Editing a minibinder against a CaMKII association domain from Selenastraceae

The target is the association-domain protein of the calcium/calmodulin-dependent protein kinase II (CaMKII) type from Selenastraceae: MATDDLRAHLLKLQQEQLNAIGRGDYEAYAELCCGRMSCFEPEARGNLVEGLPFHETYFKHRAAGGATALLNTMSRPLVQLLGGEGDAAVGAVISYVRLVQVKDAEGKHATTATQETRVWERRRPGTGAEPWGTWINVHLHRSPA

The starting design is a 75-residue minibinder: MDFFEVSEDDSDEEKKEAMKKYYKLFKETMAKFYETGDEKYLEKALQIALDMTRKLPKHKETFDEMYSELFKYLQ

The site runs from target E43 to H61. Its loop residues include R45, N47 and V49 to G51, and the helix that follows presents P53, F54, E56, T57, Y58, K60 and H61. Broadly, the binder lays helix 2 along the loop and helix 3 against that helix. All structures and binding effects here are computed, and none come from measurements. Each trial is made on the template, the best design up to that point.

Trial 1. Q47D is evaluated for its effect on binding, and the predicted call is strongly unfavorable. Binder Q47, on helix 2, hydrogen-bonds to target N47, while the shorter aspartate only grazes it, probably for lack of reach. Binder E43 also loses its salt bridge to target R45.

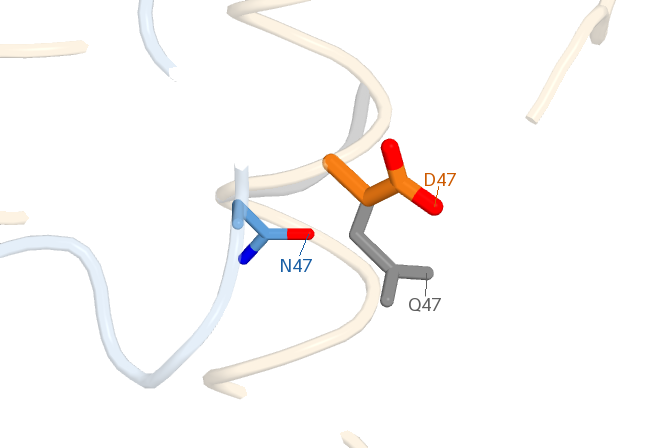
Q47D beside target N47, with the old side chain gray, the new one orange and the target's residues blue. The close-ups each come from a single predicted structure, whose polar contacts are dashed; the description keeps to bonds found in a majority of the models.

Trial 2. Once F71H is made, the modelled interaction is severely undermined. Binder F71, on helix 3, lies against target E43, F54, T57, Y58 and H61, with a backbone hydrogen bond to H61. With histidine, the binder cannot be placed reliably. A smaller, polar ring presumably suits this largely aromatic patch poorly.

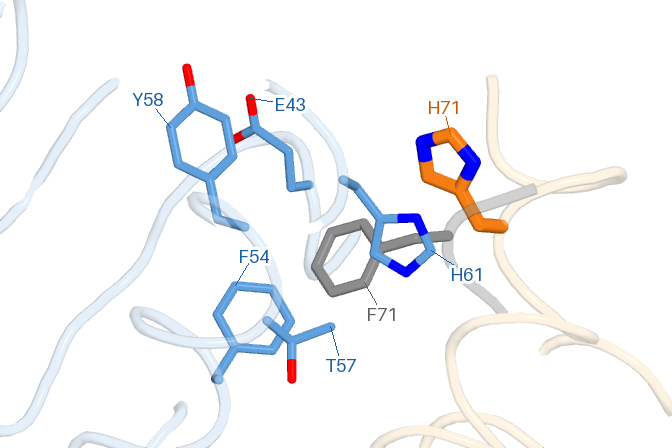
F71H with target E43, F54, T57, Y58 and H61.

Trial 3. With F63L in place, the binder is predicted to outperform the template. Both side chains rest on target P53, but binder D64 now hydrogen-bonds to target T57 and pairs with target K60, and binder K60 no longer crowds that lysine. The smaller leucine may let helix 3 settle better. F63L is carried forward.

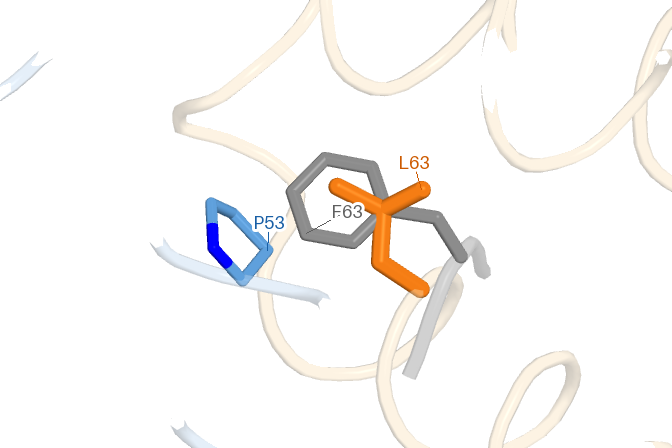
F63L next to target P53.

Trial 4. T53S has essentially no effect on predicted binding. On helix 2, the threonine's contact with target P53 gives way to a serine hydrogen bond to the backbone of target E50. It looks like an even trade, and the template keeps T53.

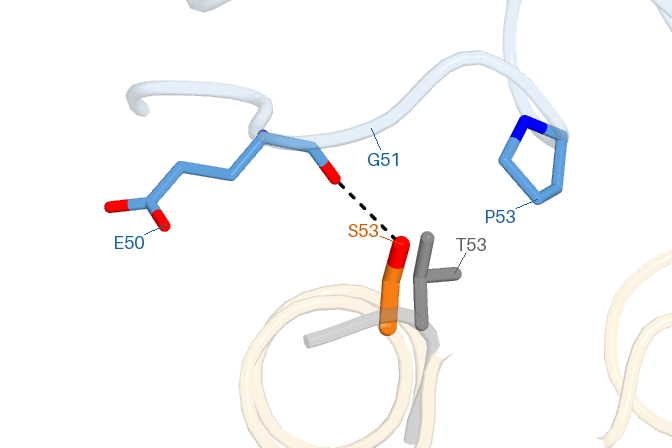
T53S with target E50, G51 and P53.

Trial 5. If we introduce L42Y and Y67F, we see tighter predicted binding. Binder L42 hardly reaches target R45, whereas tyrosine lies against it, as aromatic rings often do with arginine. Binder F67 keeps the old contacts with target P53, F54 and T57, and binder L74 shifts from target R45 to E43 and Y58. Either edit could be responsible, and both enter the template.

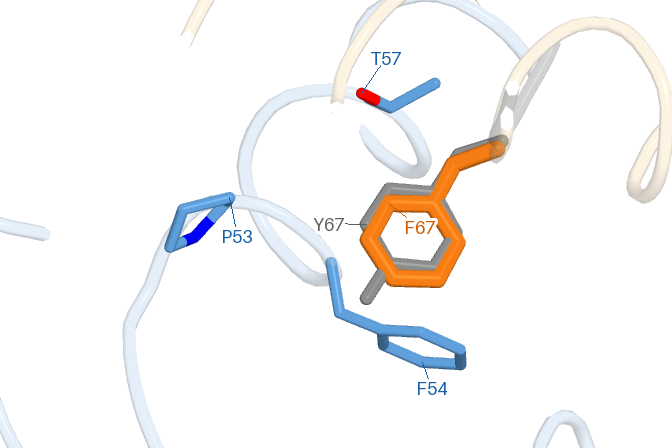
Y67F against target P53, F54 and T57.

Trial 6. R54N and D64M are evaluated together, and the computed call is strongly unfavorable. Binder R54 leans on target E50, which asparagine scarcely meets. Methionine at 64 touches target E56 and K60 but cannot reproduce the aspartate's hydrogen bond to T57 or salt bridge to K60. Binder K60 pairs with target E56, apparently too little compensation.

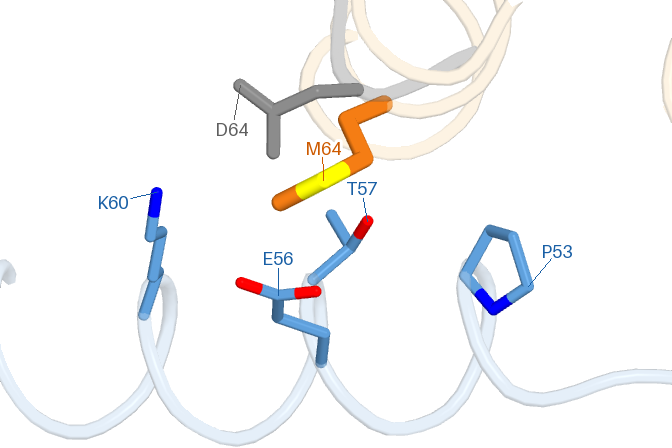
D64M with target P53, E56, T57 and K60.

Trial 7. Once E8D and F71L are made, the interaction is predicted to be badly undermined. Binder position 8 sits in a loop with no lasting target contact either way. L71 meets the same target residues as the phenylalanine, F54, T57, Y58 and H61, but binder L74 loses target Y58. I suspect leucine fills the patch less well, though this pair cannot prove it.

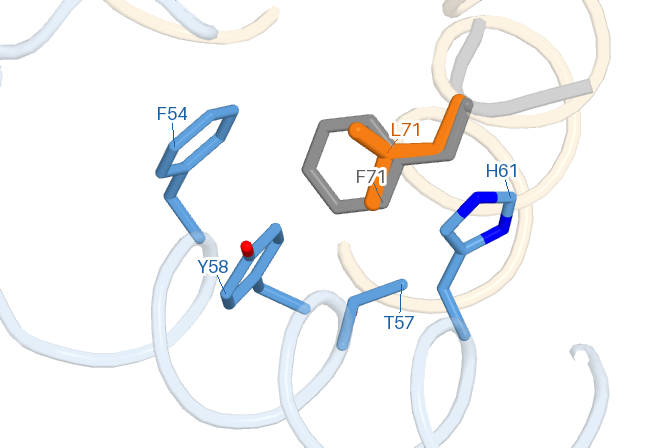
F71L among target F54, T57, Y58 and H61.

Trial 8. With Y42D and Q47E in place, the binder falls far short of the template in the prediction. D42 replaces the ring's contact with target R45 by a salt bridge, but binder E39 loses its own, so nothing is obviously gained. E47 gives up the hydrogen bond to target N47 despite matching glutamine in length, hinting that the amide matters as well as reach.

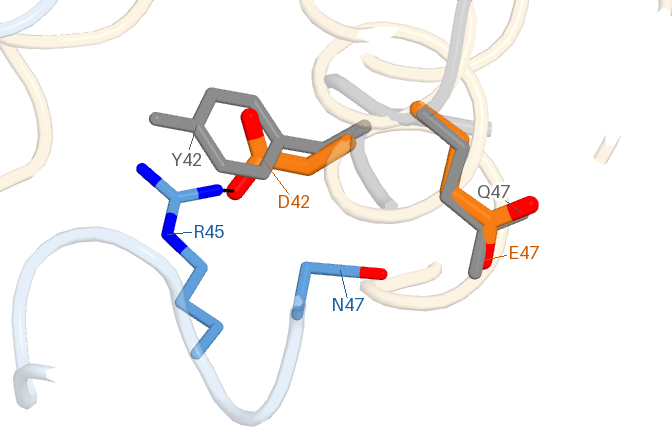
Y42D and Q47E with target R45 and N47.

Trial 9. T53N and F71M together leave predicted binding about unchanged. Binder N53 keeps the contact with target P53 and adds hydrogen bonds to the backbone of E50, G51 and F54. M71 touches the same residues as the ring, while binder F67 loses target P53 and binder L74 loses target Y58. Gains and losses may be cancelling; neither edit is kept.

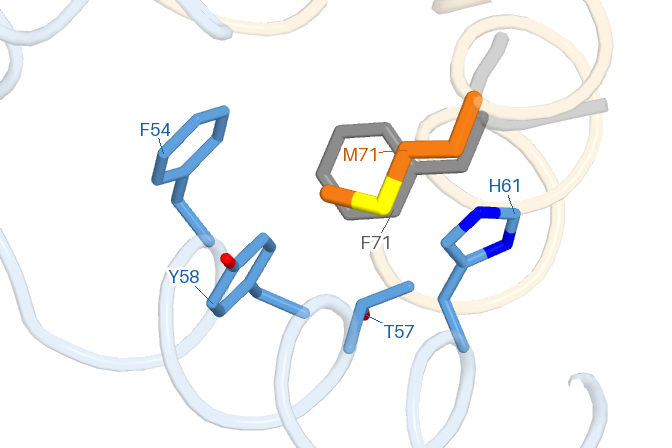
F71M among target F54, T57, Y58 and H61.

Trial 10. If we introduce E39R and L74F, we see much looser modelled binding. On helix 2, E39R turns a salt bridge with target R45 into an encounter between positive charges. At the end of helix 3, F74 leaves target Y58 to lie against P42, E43 and R45. Either could hurt, and a restored bridge from binder E43 to target R45 does not rescue the pair.

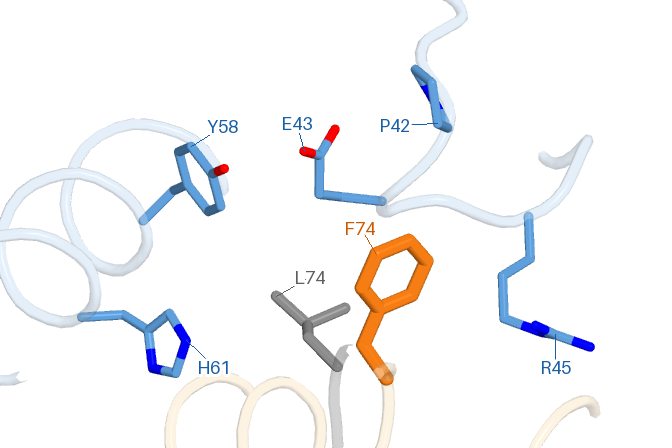
L74F with target P42, E43, R45, Y58 and H61.

Trial 11. Y42H and L74K are evaluated, and the predicted call is heavily unfavorable. In the template, binder Y42 covers target R45 and binder L74 touches target E43 and Y58. The variant has no dependable docked arrangement, so there are no new contacts to read. Making both positions more polar may remove too much packing.

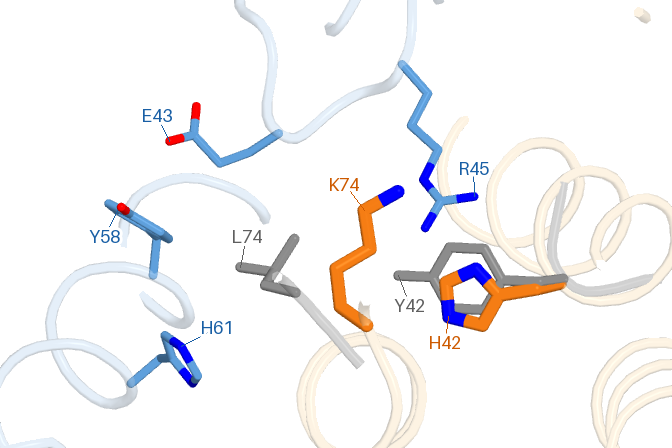
L74K and Y42H, laid onto the earlier design's pose, with target E43, R45, Y58 and H61.

Trial 12. Once E8A and Y42F are made, the computed interaction is greatly weakened. Binder position 8 again makes no stable contact. F42 still lies on target R45, while binder L74 slips from target Y58 to R45. The tyrosine hydroxyl may matter, but the contacts do not show how, and E8A cannot be excluded.

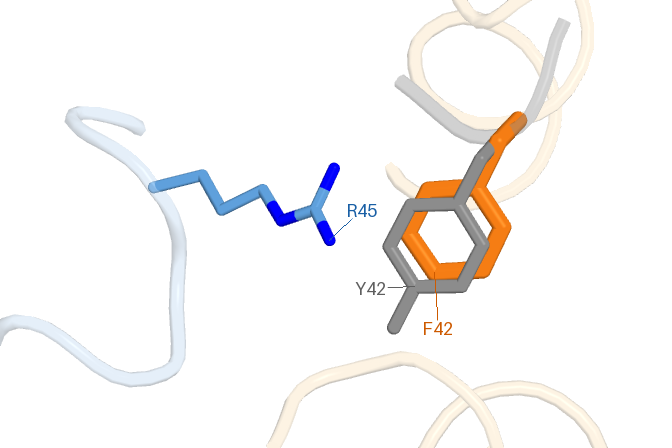
Y42F against target R45.

Trial 13. With F71Y in place, the binder is expected to underperform the template by a wide margin. The new ring retains target T57, Y58 and H61 but loses F54, and binder L74 loses target Y58. The added hydroxyl probably forces the ring out of its best position.

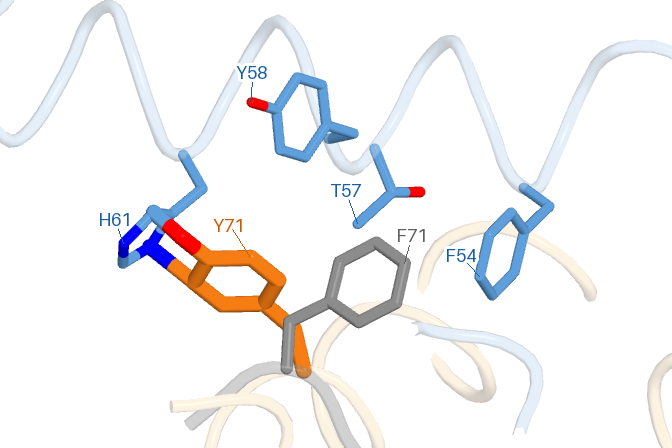
F71Y among target F54, T57, Y58 and H61.

Trial 14. E43D and T53N improve predicted binding. Binder E43 only brushes target R45 in the template, whereas D43 forms a salt bridge. N53 again bonds to the backbone of target E50, G51 and F54, a good use of an amide where loop turns into helix. Binder L50 gains target F54, binder P57 reaches target P53, and binder K60 pairs with target E56. The edits share the credit, and both are carried forward.

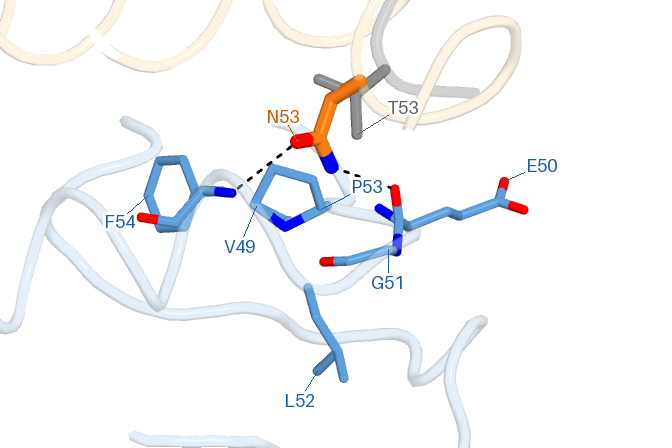
T53N beside target V49, E50, G51, L52, P53 and F54.

Trial 15. If we introduce F67Y, we see looser predicted binding. The tyrosine adds target P53 to the phenylalanine's contacts with F54 and T57. However, binder N53 loses its bonds to the backbone of target G51 and F54, and binder P57 leaves target P53. The hydroxyl seems to disturb its neighbours, suggesting that Y67F contributed in trial 5.

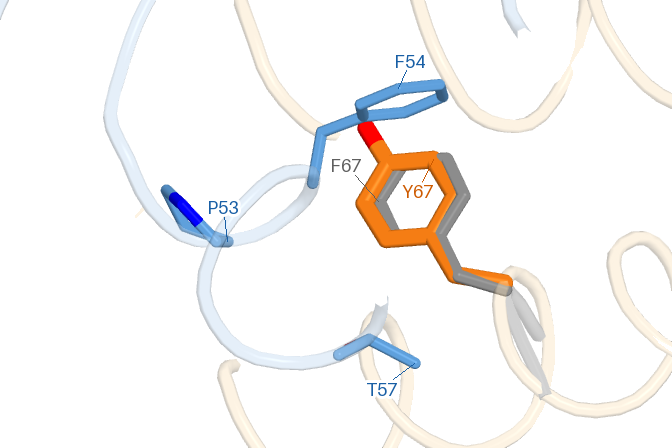
F67Y against target P53, F54 and T57.

Trial 16. L50V and L74R are evaluated, and the modelled call is unfavorable. Valine, on helix 2, still touches target N47 and V49 but falls short of F54. R74 keeps target E43 without forming a salt bridge, and loses Y58. The hydrogen bond from binder Q47 to target N47 also goes. Each edit sheds an aromatic partner, so either may contribute.

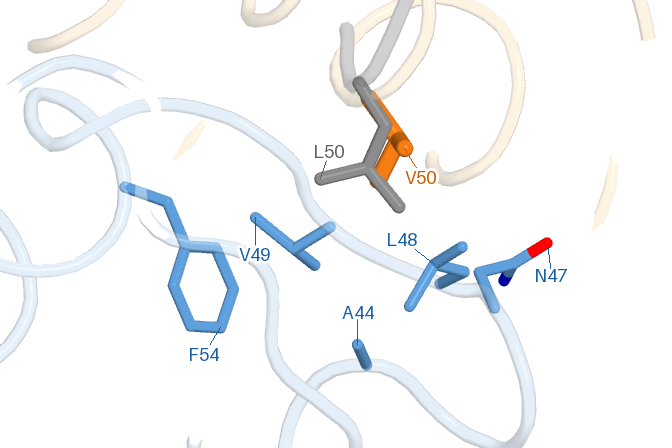
L50V with target A44, N47, L48, V49 and F54.

Trial 17. Once N53H is made, the predicted interaction is undermined. Histidine keeps the hydrogen bonds to the backbone of target E50 and F54 but merely presses against G51. Binder Q47 loses its bond to target N47, and binder P57 loses target P53. The ring is probably too bulky for this corner.

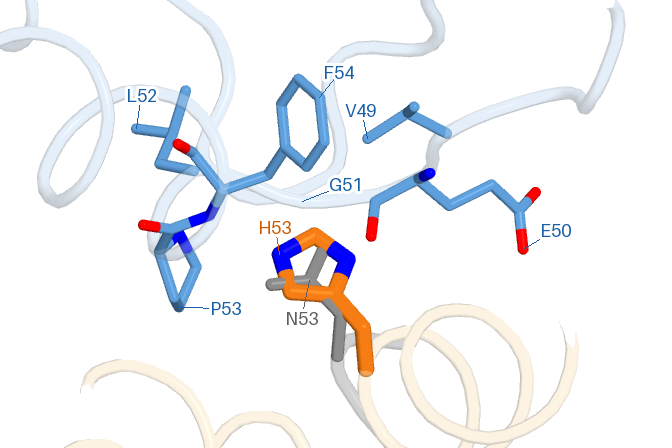
N53H beside target V49, E50, G51, L52, P53 and F54.

Trial 18. With F71M and L74V in place, the binder is computed to trail the template badly. M71 holds target T57, Y58 and H61 but misses F54, and the short V74 loses both target E43 and Y58. Methionine was tolerated alongside T53N in trial 9, so shrinking both side chains may loosen the end of helix 3 too far.

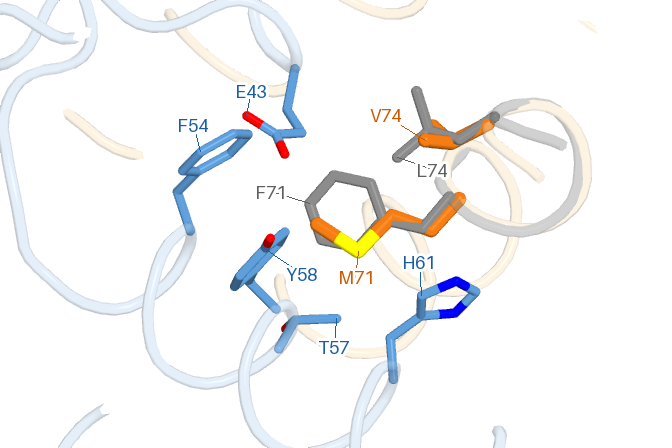
F71M and L74V with target E43, F54, T57, Y58 and H61.

Trial 19. D43E and F67Q weaken predicted binding. Binder E43 keeps the salt bridge to target R45, and Q67 still touches target F54 and T57, even adding a hydrogen bond to T57. The contacts do not explain the decline, though an amide may be a poorer partner than a ring for target F54. The template stands.

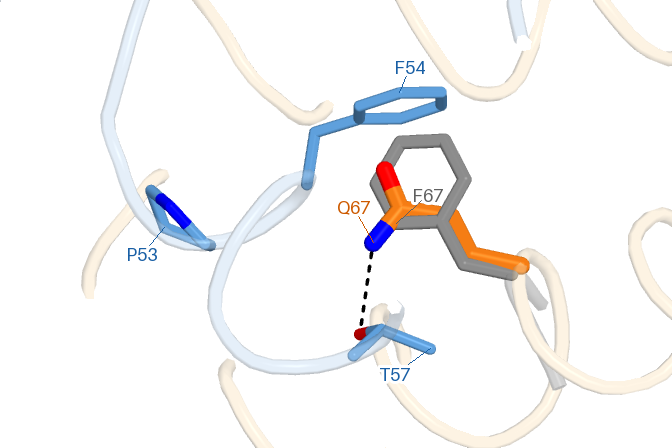
F67Q against target P53, F54 and T57.

The best design comes from trial 14 and carries L42Y, E43D, T53N, F63L and Y67F. Its interface is confidently modelled, and it is predicted to bind far better than the start: MDFFEVSEDDSDEEKKEAMKKYYKLFKETMAKFYETGDEKYYDKALQIALDMNRKLPKHKETLDEMFSELFKYLQ

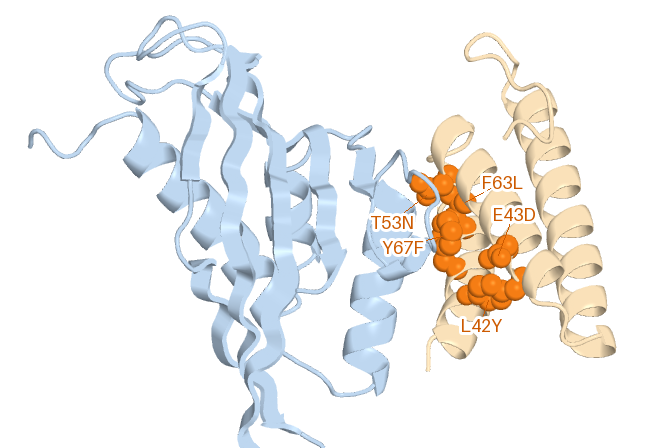
The final complex, with the target pale blue, the binder pale orange and the side chains that differ from the start as orange spheres.

Along the target's helix, the predictions favor a hydrophobic face on the binder: L63 on target P53, F67 on F54 and T57, F71 among F54, T57, Y58 and H61, and L74 reaching Y58. Binder D64 and K60 border that face, pairing with target K60 and E56. Along the loop, they favor binder E39, D43 and Y42 around target R45, Q47 bonded to N47, L50 reaching from V49 to F54, R54 on E50, and a compact N53 amide against the backbone. Several of these preferences rest only on paired edits.

The predictions argue against histidine or tyrosine at binder 71, tyrosine at 67, histidine at 53 and an acid at 47. Less directly, they disfavor positive charge facing target R45 and any replacement for binder L74 that abandons target Y58.